User: The target is a transcriptional regulator from Bacillales.

Target sequence: MQNEQRTQLNVRLQKETLQKLDEIVEYYQENTKIGRIYKADVLADIIEKSYEVMKKQKSINARKF

Starting antibody Fv, numbered sequentially along each chain: VH: QVQLVQSGAEVKKPGASVKVSCKASGYDFASPVLNWMRQAPGQGLEWMGWIDLENGNTTYADKFQGRVTFTLDTSISTAYMELSRLRSDDTAVYYCARYNILQFSLEYWGQGTLVTVSS VL: DVVMTQSPLSLPVTLGQPASISCRSSQSLRLSKISSFLHWYLQKPGQSPQLLIYLGFLRYSGVPDRFSGSGSGTDFTLKISRVEAEDVGVYYCMQSRTDPLTFGQGTKLEIK

Modelled complex:
Amino acid sequence: MQNEQRTQLNVRLQKETLQKLDEIVEYYQENTKIGRIYKADVLADIIEKSYEVMKKQKSINARKF
Amino acid sequence: QVQLVQSGAEVKKPGASVKVSCKASGYDFASPVLNWMRQAPGQGLEWMGWIDLENGNTTYADKFQGRVTFTLDTSISTAYMELSRLRSDDTAVYYCARYNILQFSLEYWGQGTLVTVSS
Amino acid sequence: DVVMTQSPLSLPVTLGQPASISCRSSQSLRLSKISSFLHWYLQKPGQSPQLLIYLGFLRYSGVPDRFSGSGSGTDFTLKISRVEAEDVGVYYCMQSRTDPLTFGQGTKLEIK
Repeated sequence: MQNEQRTQLNVRLQKETLQKLDEIVEYYQENTKIGRIYKADVLADIIEKSYEVMKKQKSINARKF
Repeated sequence: QVQLVQSGAEVKKPGASVKVSCKASGYDFASPVLNWMRQAPGQGLEWMGWIDLENGNTTYADKFQGRVTFTLDTSISTAYMELSRLRSDDTAVYYCARYNILQFSLEYWGQGTLVTVSS
Repeated sequence: DVVMTQSPLSLPVTLGQPASISCRSSQSLRLSKISSFLHWYLQKPGQSPQLLIYLGFLRYSGVPDRFSGSGSGTDFTLKISRVEAEDVGVYYCMQSRTDPLTFGQGTKLEIK
């Protein structure tokens, strides 16, 4: 299963970007039963999804060349 | 809005081939591949493979490797599925569906094409 | 191949009552703590399948909020809080983590 250890990431983002993150957290919170959802959970989810999209794009571009 | 319109029902004899078309209207950048499924009467859904709508690359399920071919005619926004050496157990409704890479799911489905194989 | 096992296979329900459908996968479908490569479809009589829930819990556009998806890893549940006549049909779970894409056997929901 996934490694449960966490490391800290400190970044500066535009206020509008952080507001969008807050909206996503609230949306997921309203649609899930897994308990409290935090910004870190949503950021991890976004990264995992984007990584899968990146892998799919590389696979498509590399095949049957 | 993406729509997928499939060709009409077909009746075939064993040993023949069938070619089902799937015409797409409305392009969705997030849906770069088209999947093919089939559903035998009273049964569940079975994946046959997919084709990349931009470059024509294909992946076929092992069960159909060697009997199925997916092709594109981009000039009329149409994909094709051809299944050869038909058997009676190939009788099914055949579906095309678009995979949305942001949802990781089959978002848009064609209406289905009944292919009946009988002697 | 990832085997998807649904229960029950037949689900008679009284109008207005809740319904629950279970789906289990032979391998983990986890994408993250929140999301899974698990999706739910409804095939109404005579129609093609339509997407209801994707990534384990997100309702597709136009799907009423009486439908909800939950679960993670290998154990997933679709719930309908109050069954309506339009909910009749066969429900399928589907995994998209690995090719081949695989579906559960289907759960036929009908009004008794």

Model: All structures and outcomes here are computed predictions, not measurements, and real binding may differ.

User: What does light L31D do?

Model: With light L31D, predicted binding is far weaker. The leucine rests against target E48 and K49, and the model cannot place the aspartate variant reliably. A likely reason is that it trades a nonpolar contact for a negative charge beside target E48.

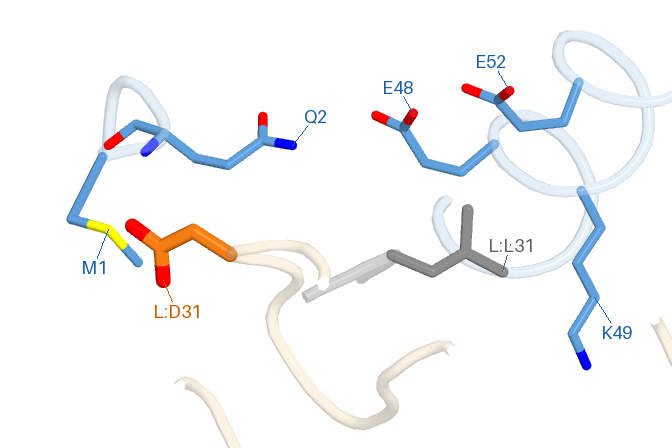
Light L31D is overlaid on the earlier pose near target E48, K49 and E52, with the old side chain gray, the new one orange and target residues blue. Dashes in these pictures mark polar contacts in a single prediction; the text follows the consensus of the predictions, so the two can differ.

User: What about light R30K with light I34A?

Model: This pair scores below the incumbent, still the starting design, and has no dependable pose. Light R30 only grazes target Q2, whereas light I34 nestles among target Y28, I37, D41, V42 and D45. Alanine probably leaves that space underfilled, though the two mutations are not separated.

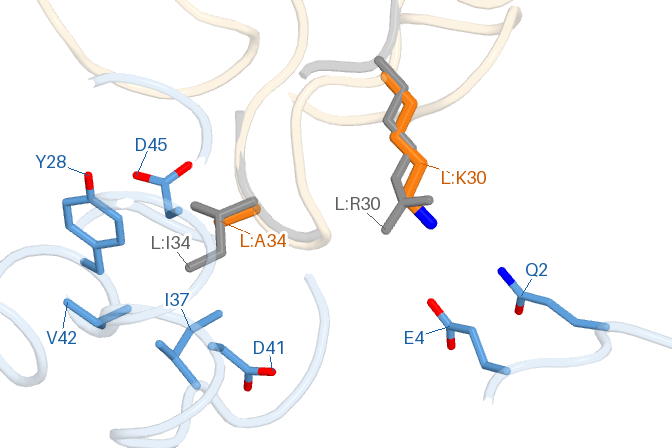
Light I34A and R30K appear with target Q2, Y28, I37, D41, V42 and D45.

User: And light S32D with light L58E?

Model: Together they are predicted to bind far more weakly, with no settled placement. Light S32 originally hydrogen-bonds to target D45, and light L58 lies against target Y27 and Y28. Aspartate could repel target D45, and glutamate may sit poorly against the tyrosines; either could contribute.

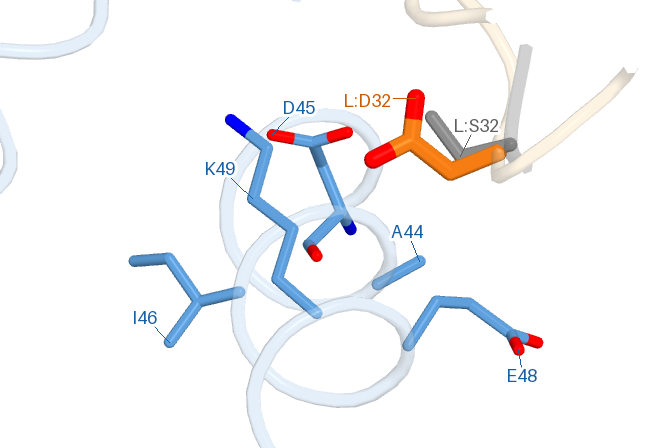
Light S32D is superimposed on the earlier pose beside target D45, E48 and K49.

User: How do heavy F104L and light I34V fare?

Model: They reduce predicted binding and leave the pose uncertain. In the incumbent, heavy F104 covers target K49 and E52, while light I34 fills the patch around target Y28 and V42. Both replacements are hydrophobic but smaller, suggesting that size or shape matters at one site or both.

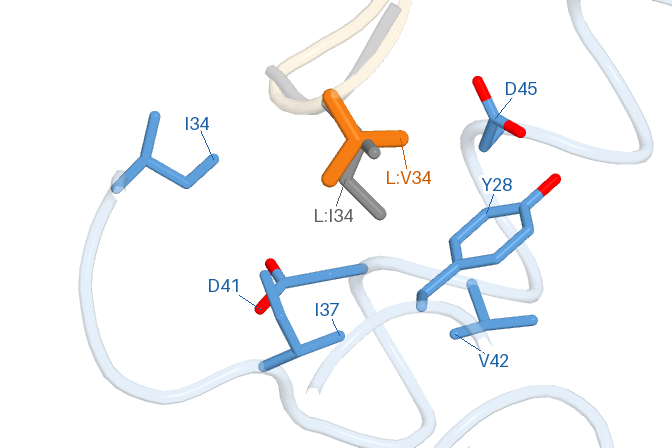
Light I34V is shown among target Y28, I37, D41, V42 and D45.

User: What happens with heavy E54N and light R30Q?

Model: Predicted binding is essentially unchanged by the pair, so the incumbent stays. Heavy position 54 makes no consistent contact with either side chain, and light Q30 gives up only a glancing touch on target Q2. Neither charge seems important in this setting.

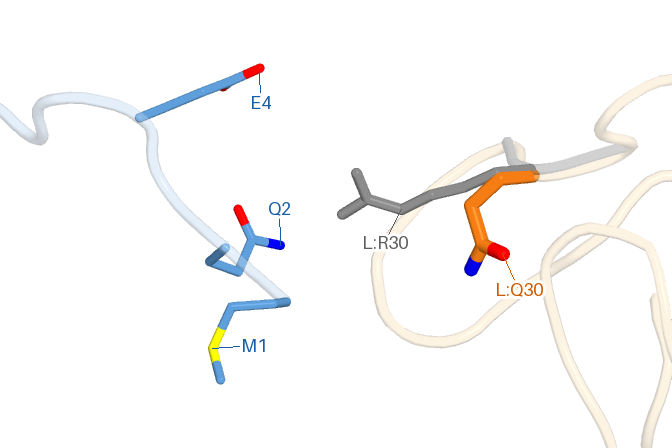
Light R30Q is drawn with target M1, Q2 and E4.

User: What about heavy D52Y with light L31W?

Model: That variant scores below the incumbent. Heavy D52 hardly reaches target I60, while tyrosine contacts target I60 and N61 and hydrogen-bonds to the latter. Light W31 keeps leucine's contacts with target E48 and K49 and adds a hydrogen bond to target D45. Elsewhere, heavy I101 meets target V53, and the heavy L102 backbone bonds to target K49. These gains do not explain the decline.

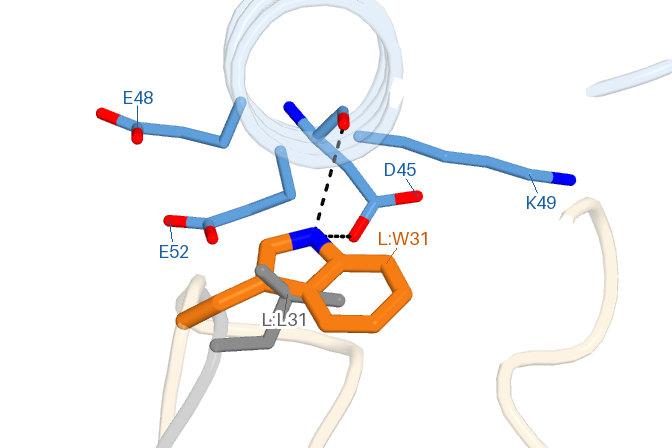
Light L31W appears beside target D45, E48, K49 and E52.

User: And light L58F?

Model: Light L58F scores about level with the incumbent and is not kept. Leucine touches target Y27 and Y28; phenylalanine touches target Y28 and T32. Light I34 and F57 both gain contact with the target's own I34, but light F57 loses target Y28 and N31. The larger ring seems merely to redistribute the packing.

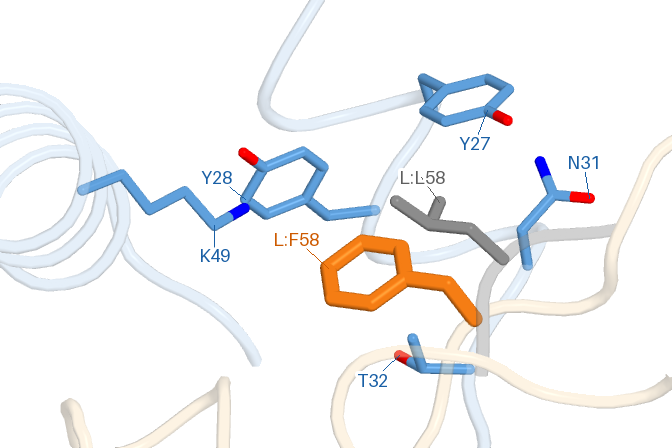
Light L58F is shown with target Y27, Y28, N31 and T32.

User: What is the effect of light S32K?

Model: Light S32K makes the antibody far less likely to bind, by the model, and no reliable pose emerges. Lysine might seem a natural partner for target D45, but serine already hydrogen-bonds to it at close range. A long side chain probably cannot reproduce that geometry.

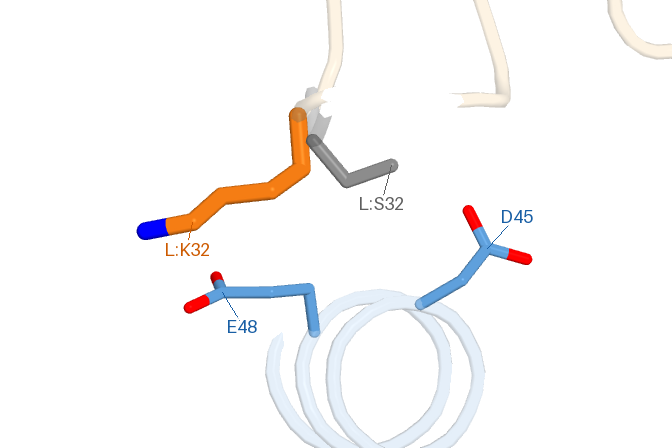
Light S32K is drawn beside target D45 and E48.

User: How about heavy F29S with heavy L102Y?

Model: Predicted binding is stronger with these two, and the variant becomes the incumbent. In CDR-H3, heavy L102 only brushes target V53, whereas tyrosine sits against it. Heavy position 29 has no consistent target contact before or after. Better coverage of the nonpolar valine is a plausible cause, but neither mutation is tested alone.

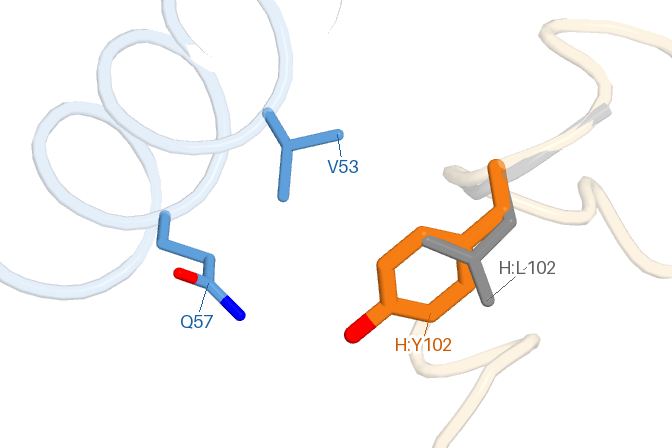
Heavy L102Y appears with target V53 and Q57.

User: What do heavy F104Y and light I34L do?

Model: They score far below the new incumbent. Heavy Y104 keeps phenylalanine's contacts with target K49 and E52 and bonds to the target K49 backbone, but no longer touches target V53. Light L34 retains isoleucine's neighbours and adds target I37. The added hydroxyl or the altered branching may fit poorly, though the contacts hardly account for so large a drop.

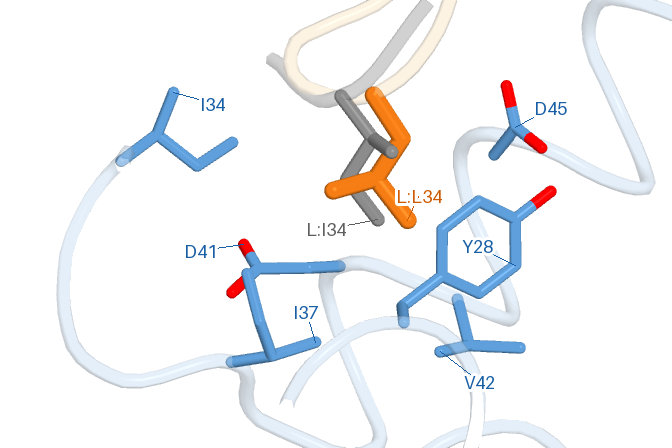
Light I34L is shown among target Y28, I37, D41, V42 and D45.

User: And light L58N?

Model: Light L58N improves predicted binding and is carried forward. The CDR-L2 leucine leans on target Y27, which asparagine only skims. Meanwhile, light K33 gains a hydrogen bond to the target R36 backbone, and heavy N57 loses its packing against target R63. Since phenylalanine brings no benefit here, the position seems not to need hydrophobic bulk, and the gain may be indirect.

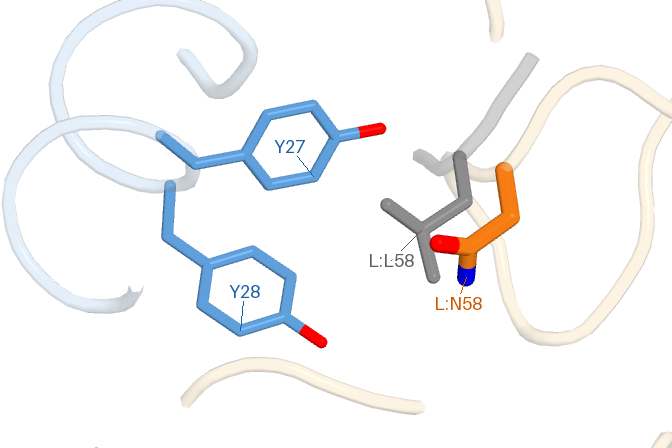
Light L58N is drawn next to target Y27 and Y28.

User: What about light S35T?

Model: Light S35T leaves predicted binding about the same, so serine stays. Both side chains hydrogen-bond to target D45 and K49, and threonine also presses against the lysine. Light L31 picks up target E52 and light F57 picks up target Y27, while heavy F104 loses target K49. The shared hydroxyl is probably what counts.

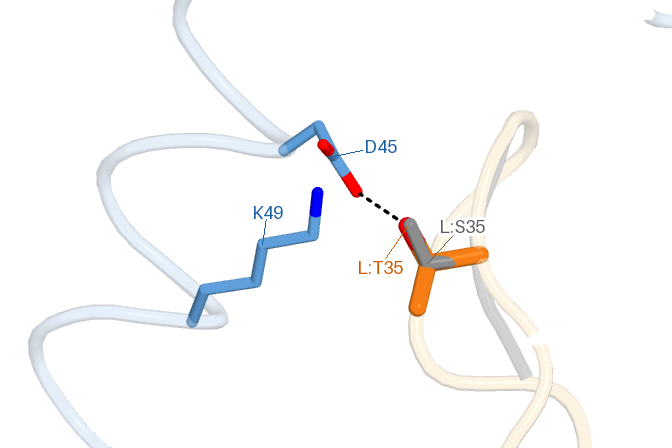
Light S35T appears with target D45 and K49.

User: How do heavy P32R and heavy D52S fare?

Model: This variant is predicted to bind more tightly and takes over as incumbent. Both old residues lie against target I60. Heavy R32 instead hydrogen-bonds to target Q57, and heavy S52 scarcely touches target I60. Heavy E54 also bonds to target Q57, as heavy I101 loses contact with it. Polar partners may suit that glutamine's amide better, although the credit cannot be divided between the mutations.

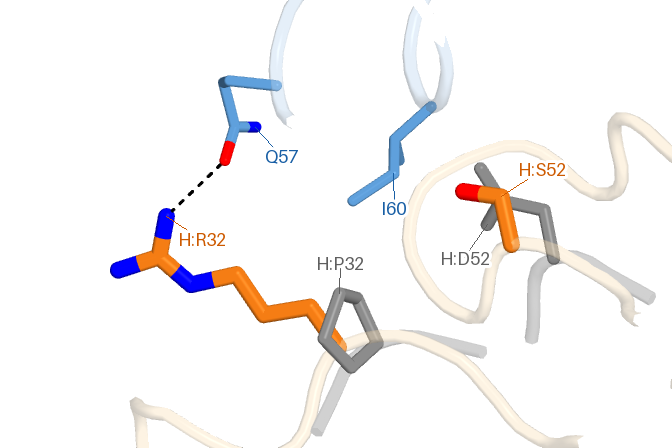
Heavy P32R and D52S are shown with target Q57 and I60.

User: What does light S32K do on this incumbent?

Model: Light S32K again weakens predicted binding, though less sharply. Lysine forms a salt bridge with target E4 and lies along target E48, giving up serine's bond to target D45. Light S35 gains a backbone bond to target D45 but loses its bond to target K49. Heavy R32 and I101 add packing against target I60 and V53, respectively. The new contacts apparently do not replace the original hydrogen bonds.

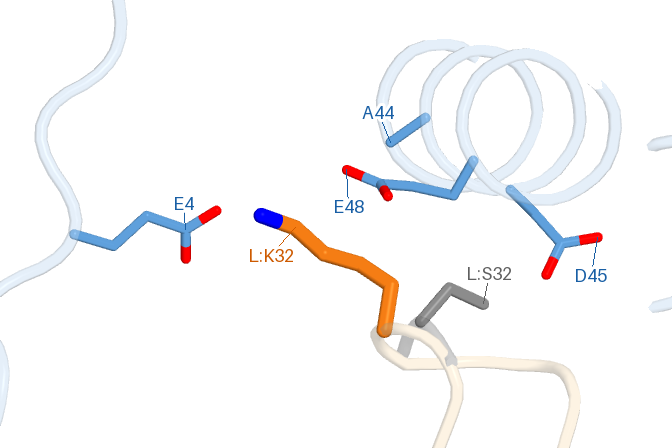
Light S32K is drawn with target E4, A44, D45 and E48.

User: And heavy E54R with light S32R?

Model: The two arginines score below the incumbent. Heavy R54 loses glutamate's bond to target Q57, and light R32 exchanges the bond to target D45 for a salt bridge with target E48. The surrounding contacts shift as they do with lysine, and light F37 also loses target E52. Either mutation could be responsible, but the light-chain result fits a preference for serine.

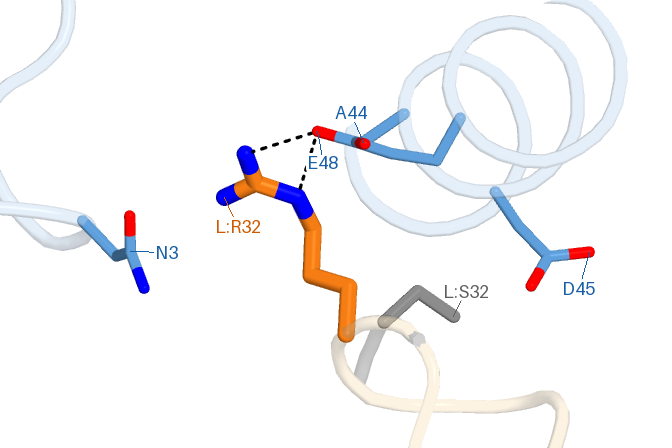
Light S32R appears near target N3, A44, D45 and E48.

User: What happens with light I34Q?

Model: Predicted binding is far weaker with light I34Q, and the model finds no convincing pose. Isoleucine sits among target Y28, I34, I37, D41, V42 and D45. A flexible polar amide probably suits this partly nonpolar pocket poorly. Alanine, valine and leucine also appear in lower-scoring variants, but only glutamine is tested alone.

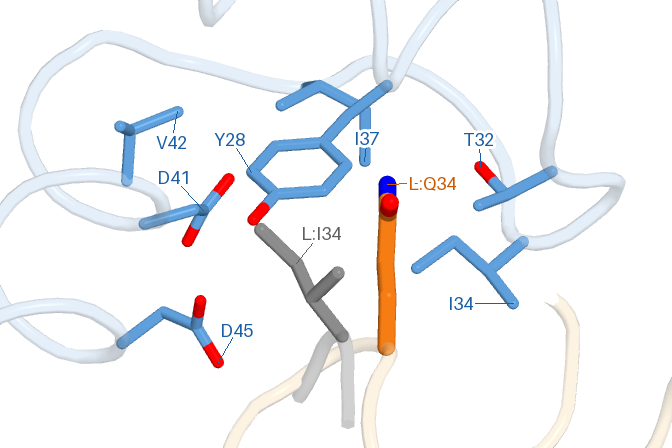
Light I34Q is overlaid on the earlier pose among target Y28, I34, I37, D41, V42 and D45.

User: Which design is best overall, and what does this target want?

Model: The best carries heavy F29S, P32R, D52S and L102Y with light L58N. It is predicted to bind far more tightly than the start, with a confidently modelled interface.

Final sequence: VH: QVQLVQSGAEVKKPGASVKVSCKASGYDSASRVLNWMRQAPGQGLEWMGWISLENGNTTYADKFQGRVTFTLDTSISTAYMELSRLRSDDTAVYYCARYNIYQFSLEYWGQGTLVTVSS VL: DVVMTQSPLSLPVTLGQPASISCRSSQSLRLSKISSFLHWYLQKPGQSPQLLIYLGFNRYSGVPDRFSGSGSGTDFTLKISRVEAEDVGVYYCMQSRTDPLTFGQGTKLEIK

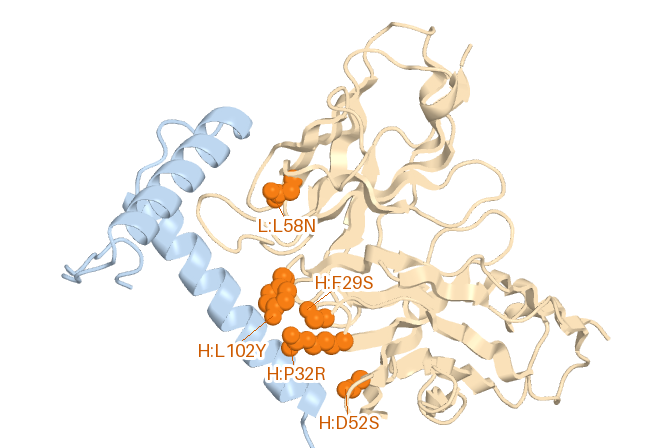
The final complex shows the target in pale blue, the binder in pale orange and side chains that differ from the start as orange spheres.

The predictions favor keeping CDR-L1 as it is: isoleucine at light 34 for the pocket around target Y28 and V42, leucine at light 31 against target E48 and K49, and small hydroxyl side chains facing target D45, meaning serine at light 32 and serine or threonine at light 35. Light K33 pairs with target D41, and light F57 covers target Y28, N31 and T32, though neither is varied. At light 58 they favor asparagine, which hydrogen-bonds to target Y27 in the final model.

On the heavy chain, where all the evidence comes from paired mutations, they favor aromatic Y102 and F104 around target V53, and polar R32 and E54 facing target Q57. Heavy V33 and W50, also unvaried, cover target I60.

They argue against a charge at light 32, an aspartate at light 31, and a smaller, reshaped or polar residue at light 34. Extra contacts or an opposite charge alone do not ensure stronger predicted binding.